Engineer: The target is 8-oxo-dGTP diphosphatase from Eubacteriales: MKHYYVTAAILINNGEILCMQRGPSKYEYVAYKYEFPGGKVEESESLEGCLQRELKEEMGIVVEIMPEQFFMTVEHSYPDFAITMHTYICPVNTREFIMHEHKDFKWLPKEKISVLDWADADKPIVESLLKSEVV

The starting design is an 82-residue minibinder: MTKIEAVEEIIKEVEEKYKGKKVTLNEVIRIAAAMSKESARAMLAFRIWLLGKGIPISNKEITSEEMLEILKEFLEDLKAKQ

A model of the two together, with the target as the first chain:
């Protein structure tokens, strides 16, 4: 089974969390689901460096990500692949970004994020955010 | 060390080393984050708190006295949540 190592950002602005909707996928279980933005870790990258690169490339967001921003790791097995996803809390000064790949987005307070149809791997992150003092 | 204790140490650091000087939020956050793992976690919480107050995290210079007022307000809010 293919195993992907990914990073993802919990972007926070003014007490709200950025939730992004995936577009179409050959994997129905993730198609059009909500997720936290990020990407696959490349050879010889740090997790923080990977996330900085992915946010810049995919969204035009320039941020510095420190190890202490780490939130949690999720390990999840889908029918066709498994992932290990490392997440980081990323406070940002602005809500401006470029949306290249995602279909839609929402900025929501933590109390409202659970109403979205999240990809299964992202659900533990949503549950943990509801219990945290993050916002 | 608690988050409250970490913020108290950061306040003392600013008082001792930056008295009478101009600083920025970015500078103080970076300096404090280097002090300890606990201080780094406290500074993440501080960044989130600042944005919730509508205070942008920037390189705008302020006096160390103004910085201390902001840090002390954060400390008070942390204590109120215990």
């Amino acid at each position: 089974m293919k195993h992907y190592y990914v990073t993802a950002a919990i972007l926070i602005n003014n007490g709200e969390i950025l939730c992004m909707q995936r577009g179409p996928s050959k994997y129905e279980y993730v198609a059009y689901k909500y997720e936290f933005p990020g990407g696959k870790v490349e050879e010889s990258e740090s997790l923080e460096g990977c996330l900085q690169r992915e946010l810049k490339e995919e969204m035009g967001i320039v941020v510095e990500i420190m190890p202490e921003q780490f939130f949690m790791t999720v390990e999840h097995s889908y029918p066709d692949f498994a992932i290990t996803m490392h997440t980081y809390i990323c406070p940002v000064n602005t809500r401006e970004f470029i949306m290249h790949e995602h279909k839609d987005f929402k900025w929501l307070p933590k109390e409202k994020i659970s109403v979205l149809d999240w990809a299964d791997a992202d659900k533990p992150i949503v549950e943990s955010l509801l219990k945290s003092e993050v916002v | 060390m608690t988050k409250i204790e970490a913020v108290e140490e950061i306040i003392k650091e600013v008082e001792e080393k930056y008295k009478g000087k101009k600083v920025t939020l970015n500078e103080v956050i970076r300096i404090a984050a280097a002090m300890s793992k606990e201080s780094a976690r406290a500074m993440l919480a501080f960044r989130i708190w600042l944005l919730g107050k509508g205070i942008p995290i920037s390189n705008k210079e302020i006096t160390s006295e103004e910085m201390l007022e902001i840090l002390k307000e954060f400390l008070e809010d942390l204590k109120a949540k215990q």

Where do they meet?

Analyst: The binder's third helix lies against the target's helical Glu68 and Gln69, strand residues Ile89 and Pro91, and loop residues Val92, Asn93 and Val134. All structures and outcomes here are computed, not measured.

Engineer: Each trial is compared with the best design so far, the reference. The binder's Arg47, in helix 3, hydrogen-bonds to the target's Gln69 and rests on Pro91. Before I order Arg47Asn, does it hurt binding?

Analyst: Yes, predicted binding suffers. No reliable pose emerges; asparagine may be too short to span both partners.

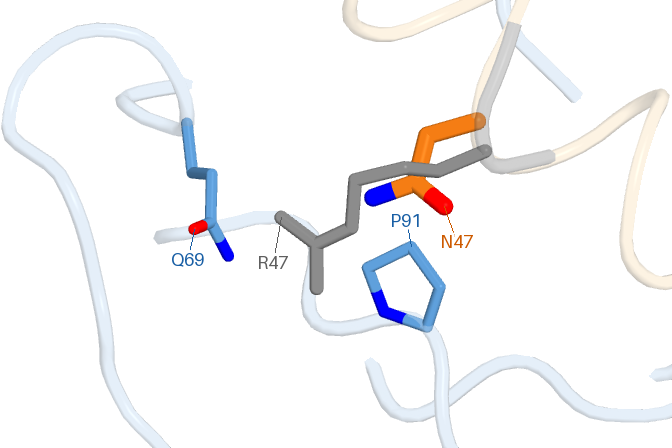
Arg47Asn near Gln69 and Pro91, with the old side chain gray, the new one orange and target residues blue. Here and below, any dashes link polar atoms that lie close in one sampled model; the text counts only contacts that most of the models share.

Engineer: The binder's loop residue Ile57 makes a backbone hydrogen bond to the target's Asn93. Is Ile57Val worth it?

Analyst: Probably not; binding is predicted to fall, and the placement becomes uncertain. Valine has the same backbone, so the missing carbon may have helped support the loop.

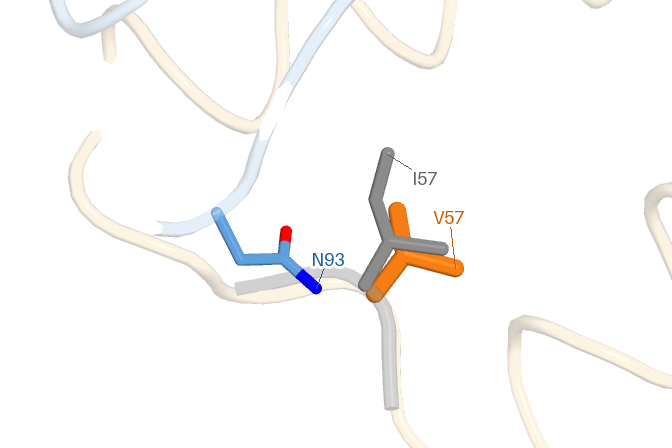
Ile57Val near the target's Asn93.

Engineer: In helix 3, Ile48 packs against the target's Pro91 and Val134. Does Ile48Thr bind less well than the reference?

Analyst: Yes, less well in the prediction, with no dependable pose. A hydroxyl probably suits those nonpolar neighbours poorly.

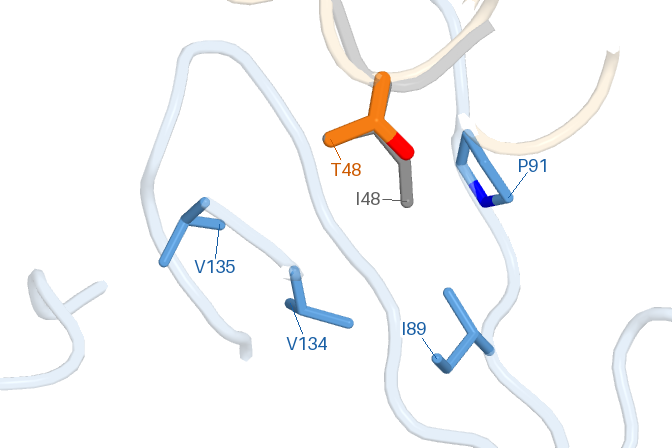
Ile48Thr laid onto the earlier design's pose, with the target's Ile89, Pro91, Val134 and Val135.

Engineer: Gly52, also in helix 3, only grazes the target's Asn14. Does Gly52His make a better binder?

Analyst: No, a worse one is predicted. The complex has no clear arrangement, perhaps because the ring needs more room than this spot offers.

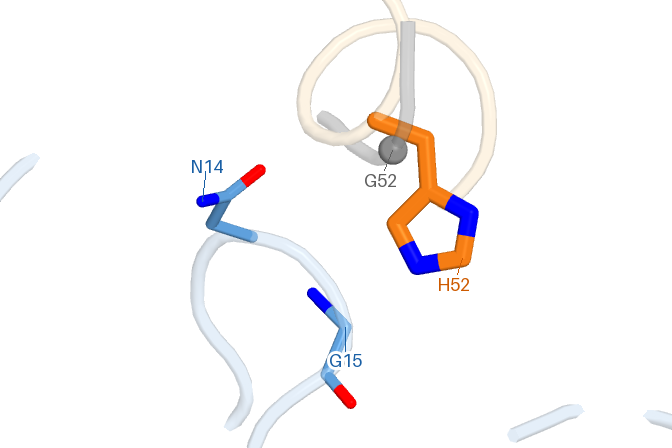
Gly52His near the target's Asn14 and Gly15.

Engineer: Say we put Gly52Ala at that same spot by Asn14. Gain, loss or no real change?

Analyst: A predicted gain, and it becomes the reference. Ala52 has no lasting target contact, but the binder's Ile29 reaches Met66, Ile57 reaches Pro91, and Arg47 trades Pro91 for a salt bridge with Glu68. Alanine may steady the helix without histidine's bulk.

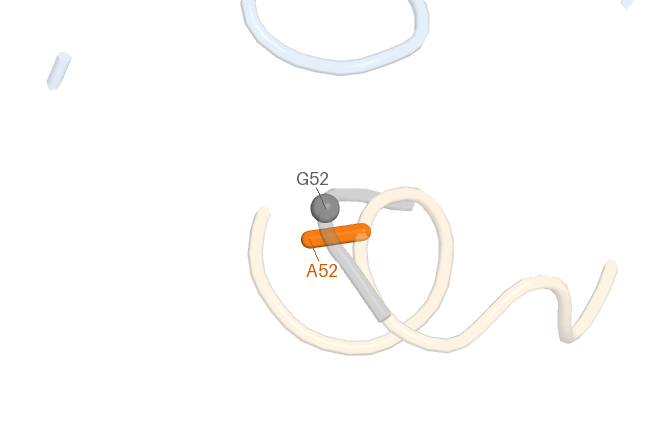
Gly52Ala, with no target residue close enough to draw.

Engineer: Lys3, in helix 1, just brushes the target's Glu133. Would ordering Lys3Leu cost us binding?

Analyst: No, it is predicted to help, and it is kept. Leucine also just brushes Glu133, while the binder's Arg41 exchanges a hydrogen bond to the Phe70 backbone for packing on Val134. These contacts don't readily explain the gain.

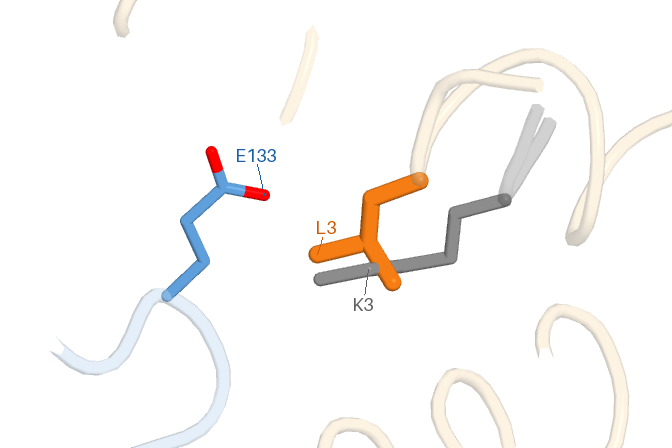
Lys3Leu near the target's Glu133.

Engineer: Leu44, in helix 3, sits against the target's Gln69, Ile89, Pro91 and Val134. I'm thinking about Leu44Met. Worth it?

Analyst: Probably not; a steep fall in binding is predicted. Methionine keeps those partners. The binder's Ala40 loses Glu68, while Asn26 gains Met66, Ile29 gains Glu68 and Arg47 packs against Gln69. The contacts leave the drop unexplained, though branched leucine may fit more snugly.

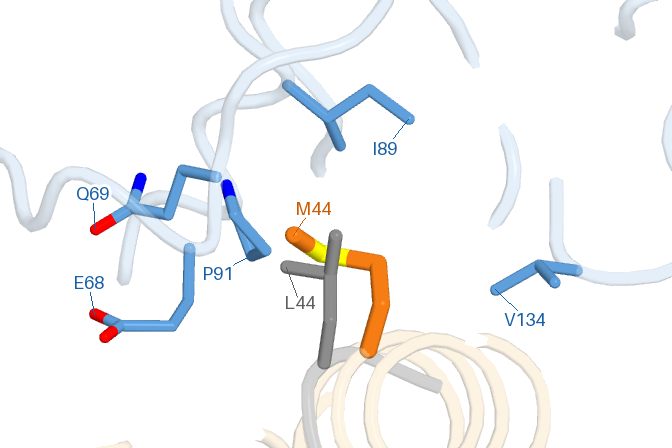
Leu44Met with the target's Glu68, Gln69, Ile89, Pro91 and Val134.

Engineer: Asn26, in helix 2, skims the target's Glu64 and Met66. Does Asn26Arg bind less well than the reference?

Analyst: Yes, much less well, as modelled. Arginine forms a salt bridge with Glu64, and the binder's Leu3 settles on Glu133, but Ile29 leaves Met66 and Ile57 loses both Pro91 and Asn93. In this design, the bridge may come at the expense of the wider fit.

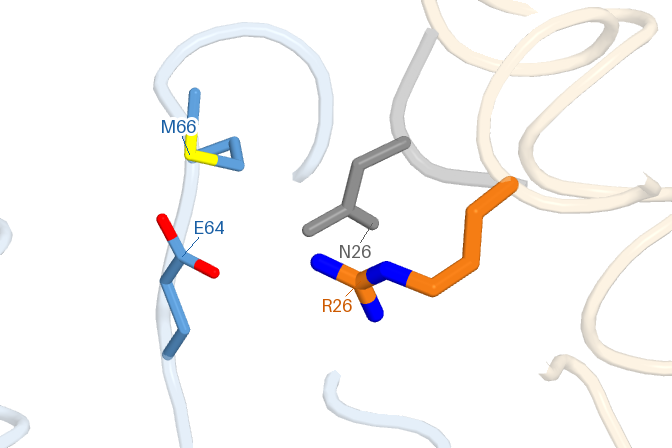
Asn26Arg near the target's Glu64 and Met66.

Engineer: Ala40, in helix 3, rests on the target's Glu68. Does Ala40Lys improve the binder?

Analyst: No, it is predicted to be far worse. Lysine touches Glu68 without forming a salt bridge, and the binder's Arg47 adds packing on Gln69. The contacts show no clear cause; a long side chain may be awkward here.

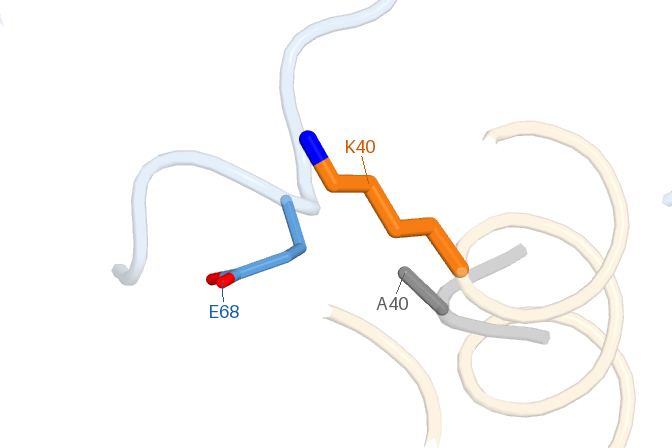
Ala40Lys beside the target's Glu68.

Engineer: Arg47 now has a salt bridge to the target's Glu68 and a hydrogen bond to Gln69. Say we make Arg47Phe. Gain, loss or no change?

Analyst: A large predicted loss. Phenylalanine lies on Pro91 and makes neither bond. The binder's Val-facing Ile48 loses Pro91, while Ile29 gains Glu68. The rigid ring may disturb its neighbour's packing as well as giving up the polar contacts.

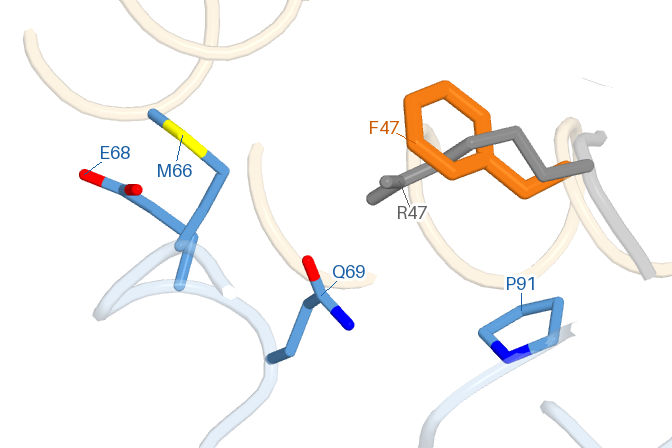
Arg47Phe with the target's Met66, Glu68, Gln69 and Pro91.

Engineer: Leu51, in helix 3, covers the target's Pro91, Val92 and Asn93. Before Leu51Val goes on the order sheet, does it hurt?

Analyst: No, predicted binding improves, making this the reference. Valine contacts the target's Asn13 instead, and the binder's Asn26 gains a hydrogen bond to Glu64. A shorter side chain may let the binder seat itself better.

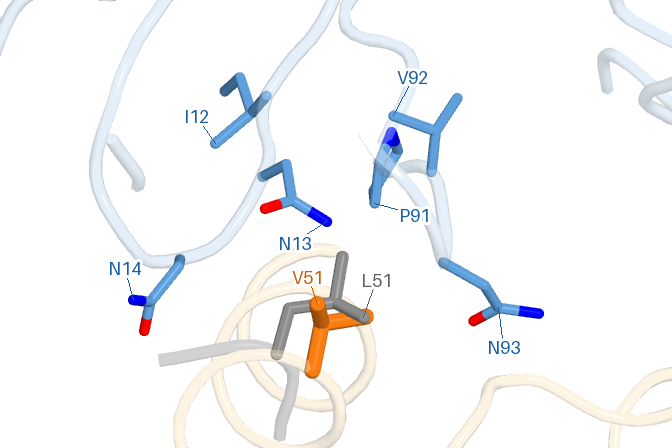
Leu51Val with the target's Ile12, Asn13, Asn14, Pro91, Val92 and Asn93.

Engineer: The binder's loop residue Pro56 hardly reaches the target's Asn93. Is Pro56Gly worth making?

Analyst: Probably not; binding is expected to drop sharply. Glycine holds no stable contact, the binder's Val51 loses Asn13, and Ile57 loses Pro91 and its bond to Asn93. Proline's rigidity likely keeps the loop in position.

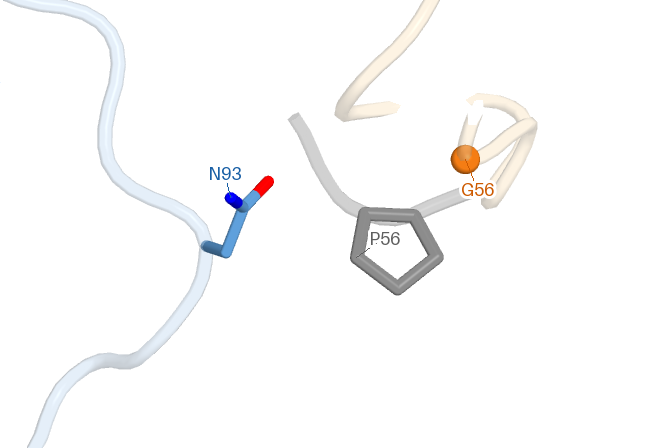
Pro56Gly near the target's Asn93.

Engineer: Leu44 still meets the target's Gln69, Ile89, Pro91 and Val134, and Ile57 meets Pro91 and Asn93. Does Leu44Phe with Ile57Met bind less well?

Analyst: Yes, far less well by prediction, and no trustworthy pose appears. Either substitution could upset the packing, and this trial cannot separate them.

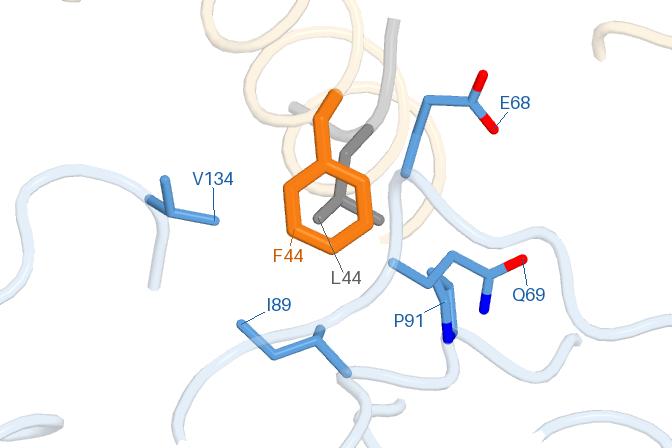
Leu44Phe with the target's Glu68, Gln69, Ile89, Pro91 and Val134.

Engineer: Asn26 hydrogen-bonds to the target's Glu64, and Ile48 packs against Ile12, Pro91 and Val134. Do Asn26Arg and Ile48Val together make a better binder?

Analyst: Yes, they are predicted to, and both carry forward. Arg26 forms a salt bridge with Glu64, and Val48 keeps Ile12 and Pro91 but releases Val134. The binder's Leu3 gains Glu133, Leu44 gains Phe71 and Arg47 bridges to Glu68, while Ile29 loses Met66 and both Ala33 and Ala40 lose Glu68.

Neither substitution can take the credit alone. Asn26Arg fared badly earlier, so its effect may depend on the smaller residues now at 48 and 51. Valine has roughly threonine's shape but stays nonpolar, which probably suits position 48.

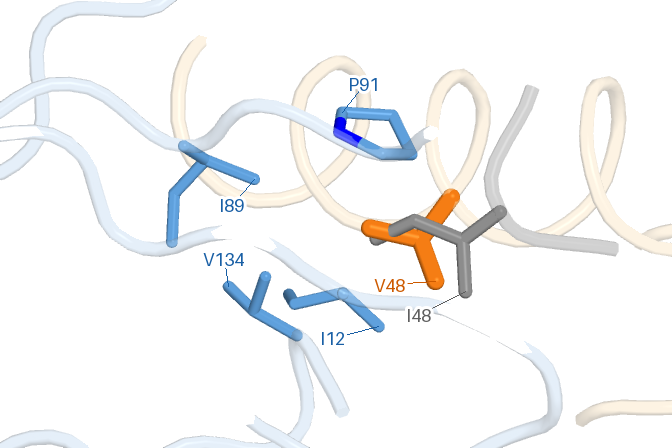
Ile48Val with the target's Ile12, Ile89, Pro91 and Val134.

Engineer: Arg26 pairs with the target's Glu64, while Arg47 pairs with Glu68 and lies along Gln69 and Pro91. Say we combine Arg26Asn and Arg47Met. Gain, loss or no change?

Analyst: No real change is predicted, so the reference stays. Both salt bridges go, but Met47 keeps Gln69 and Pro91. The binder's Asn26, Ile29 and Arg30 gather on Met66, Val51 trades Pro91 for Asn13, Val48 loses Pro91 and Leu44 loses Phe71. New packing may offset the losses, with methionine mimicking arginine's flexible stem, though the two effects cannot be separated.

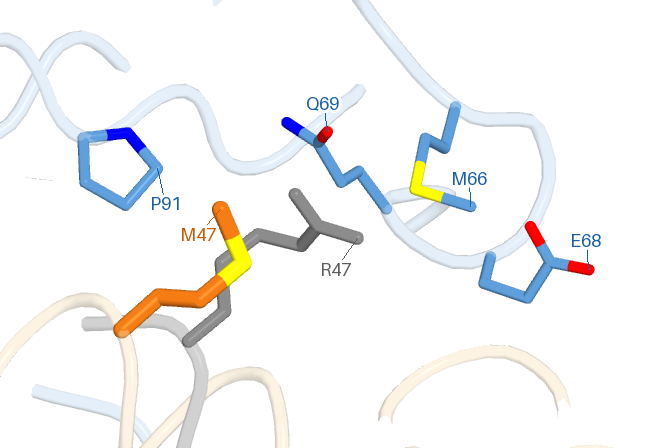
Arg47Met with the target's Met66, Glu68, Gln69 and Pro91.

Engineer: With Arg47 still on Glu68, Gln69 and Pro91 in the reference, would ordering Arg47Tyr hurt binding?

Analyst: Yes, predicted binding suffers badly. Tyrosine touches the target's Met66, Gln69 and Pro91, without the salt bridge. The binder's Arg26 gains Met66 and Arg41 bonds to the Phe71 backbone, but Leu44 loses Phe71. Since the methionine variant coped without the bridge, the ring's shape is a likely problem.

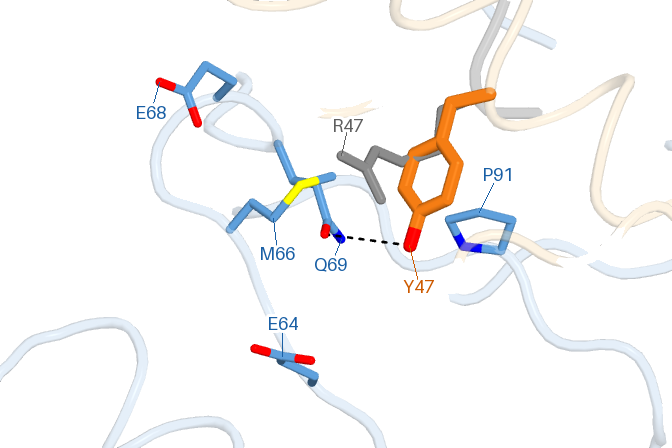
Arg47Tyr with the target's Glu64, Met66, Glu68, Gln69 and Pro91.

Engineer: Which design comes out best overall?

Analyst: The one carrying Lys3Leu, Asn26Arg, Ile48Val, Leu51Val and Gly52Ala. It is predicted to bind far better than the start, with a confidently modelled interface: MTLIEAVEEIIKEVEEKYKGKKVTLREVIRIAAAMSKESARAMLAFRVWLVAKGIPISNKEITSEEMLEILKEFLEDLKAKQ

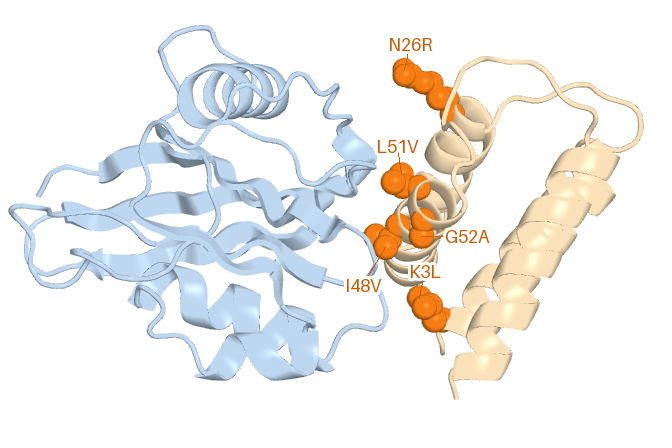
The final complex, target pale blue and binder pale orange, with side chains that differ from the start as orange spheres.

Engineer: So what does this target want from a binder?

Analyst: The predictions favor compact nonpolar side chains along helix 3. In the final model, Leu44 meets the target's Gln69, Phe71, Ile89 and Val134, and Ala45 also touches Val134. Val48 covers Ile12 and Pro91, and Val51 covers Pro91, Val92 and Asn93.

Position 47 seems to need a long, flexible side chain along Gln69 and Pro91. Arginine there pairs with Glu68, as Arg26 does with Glu64, though those bridges appear replaceable together. The binder's Ile29 against Glu68 and Leu3 against Glu133 complete the interface.

The predictions also favor keeping Ala52, Pro56 and Ile57, probably for structural support. They argue against aromatic rings or asparagine at 47, methionine at 44, threonine at 48, lysine at 40, histidine at 52, glycine at 56 and valine at 57, and against adding a salt bridge at the cost of the surrounding fit.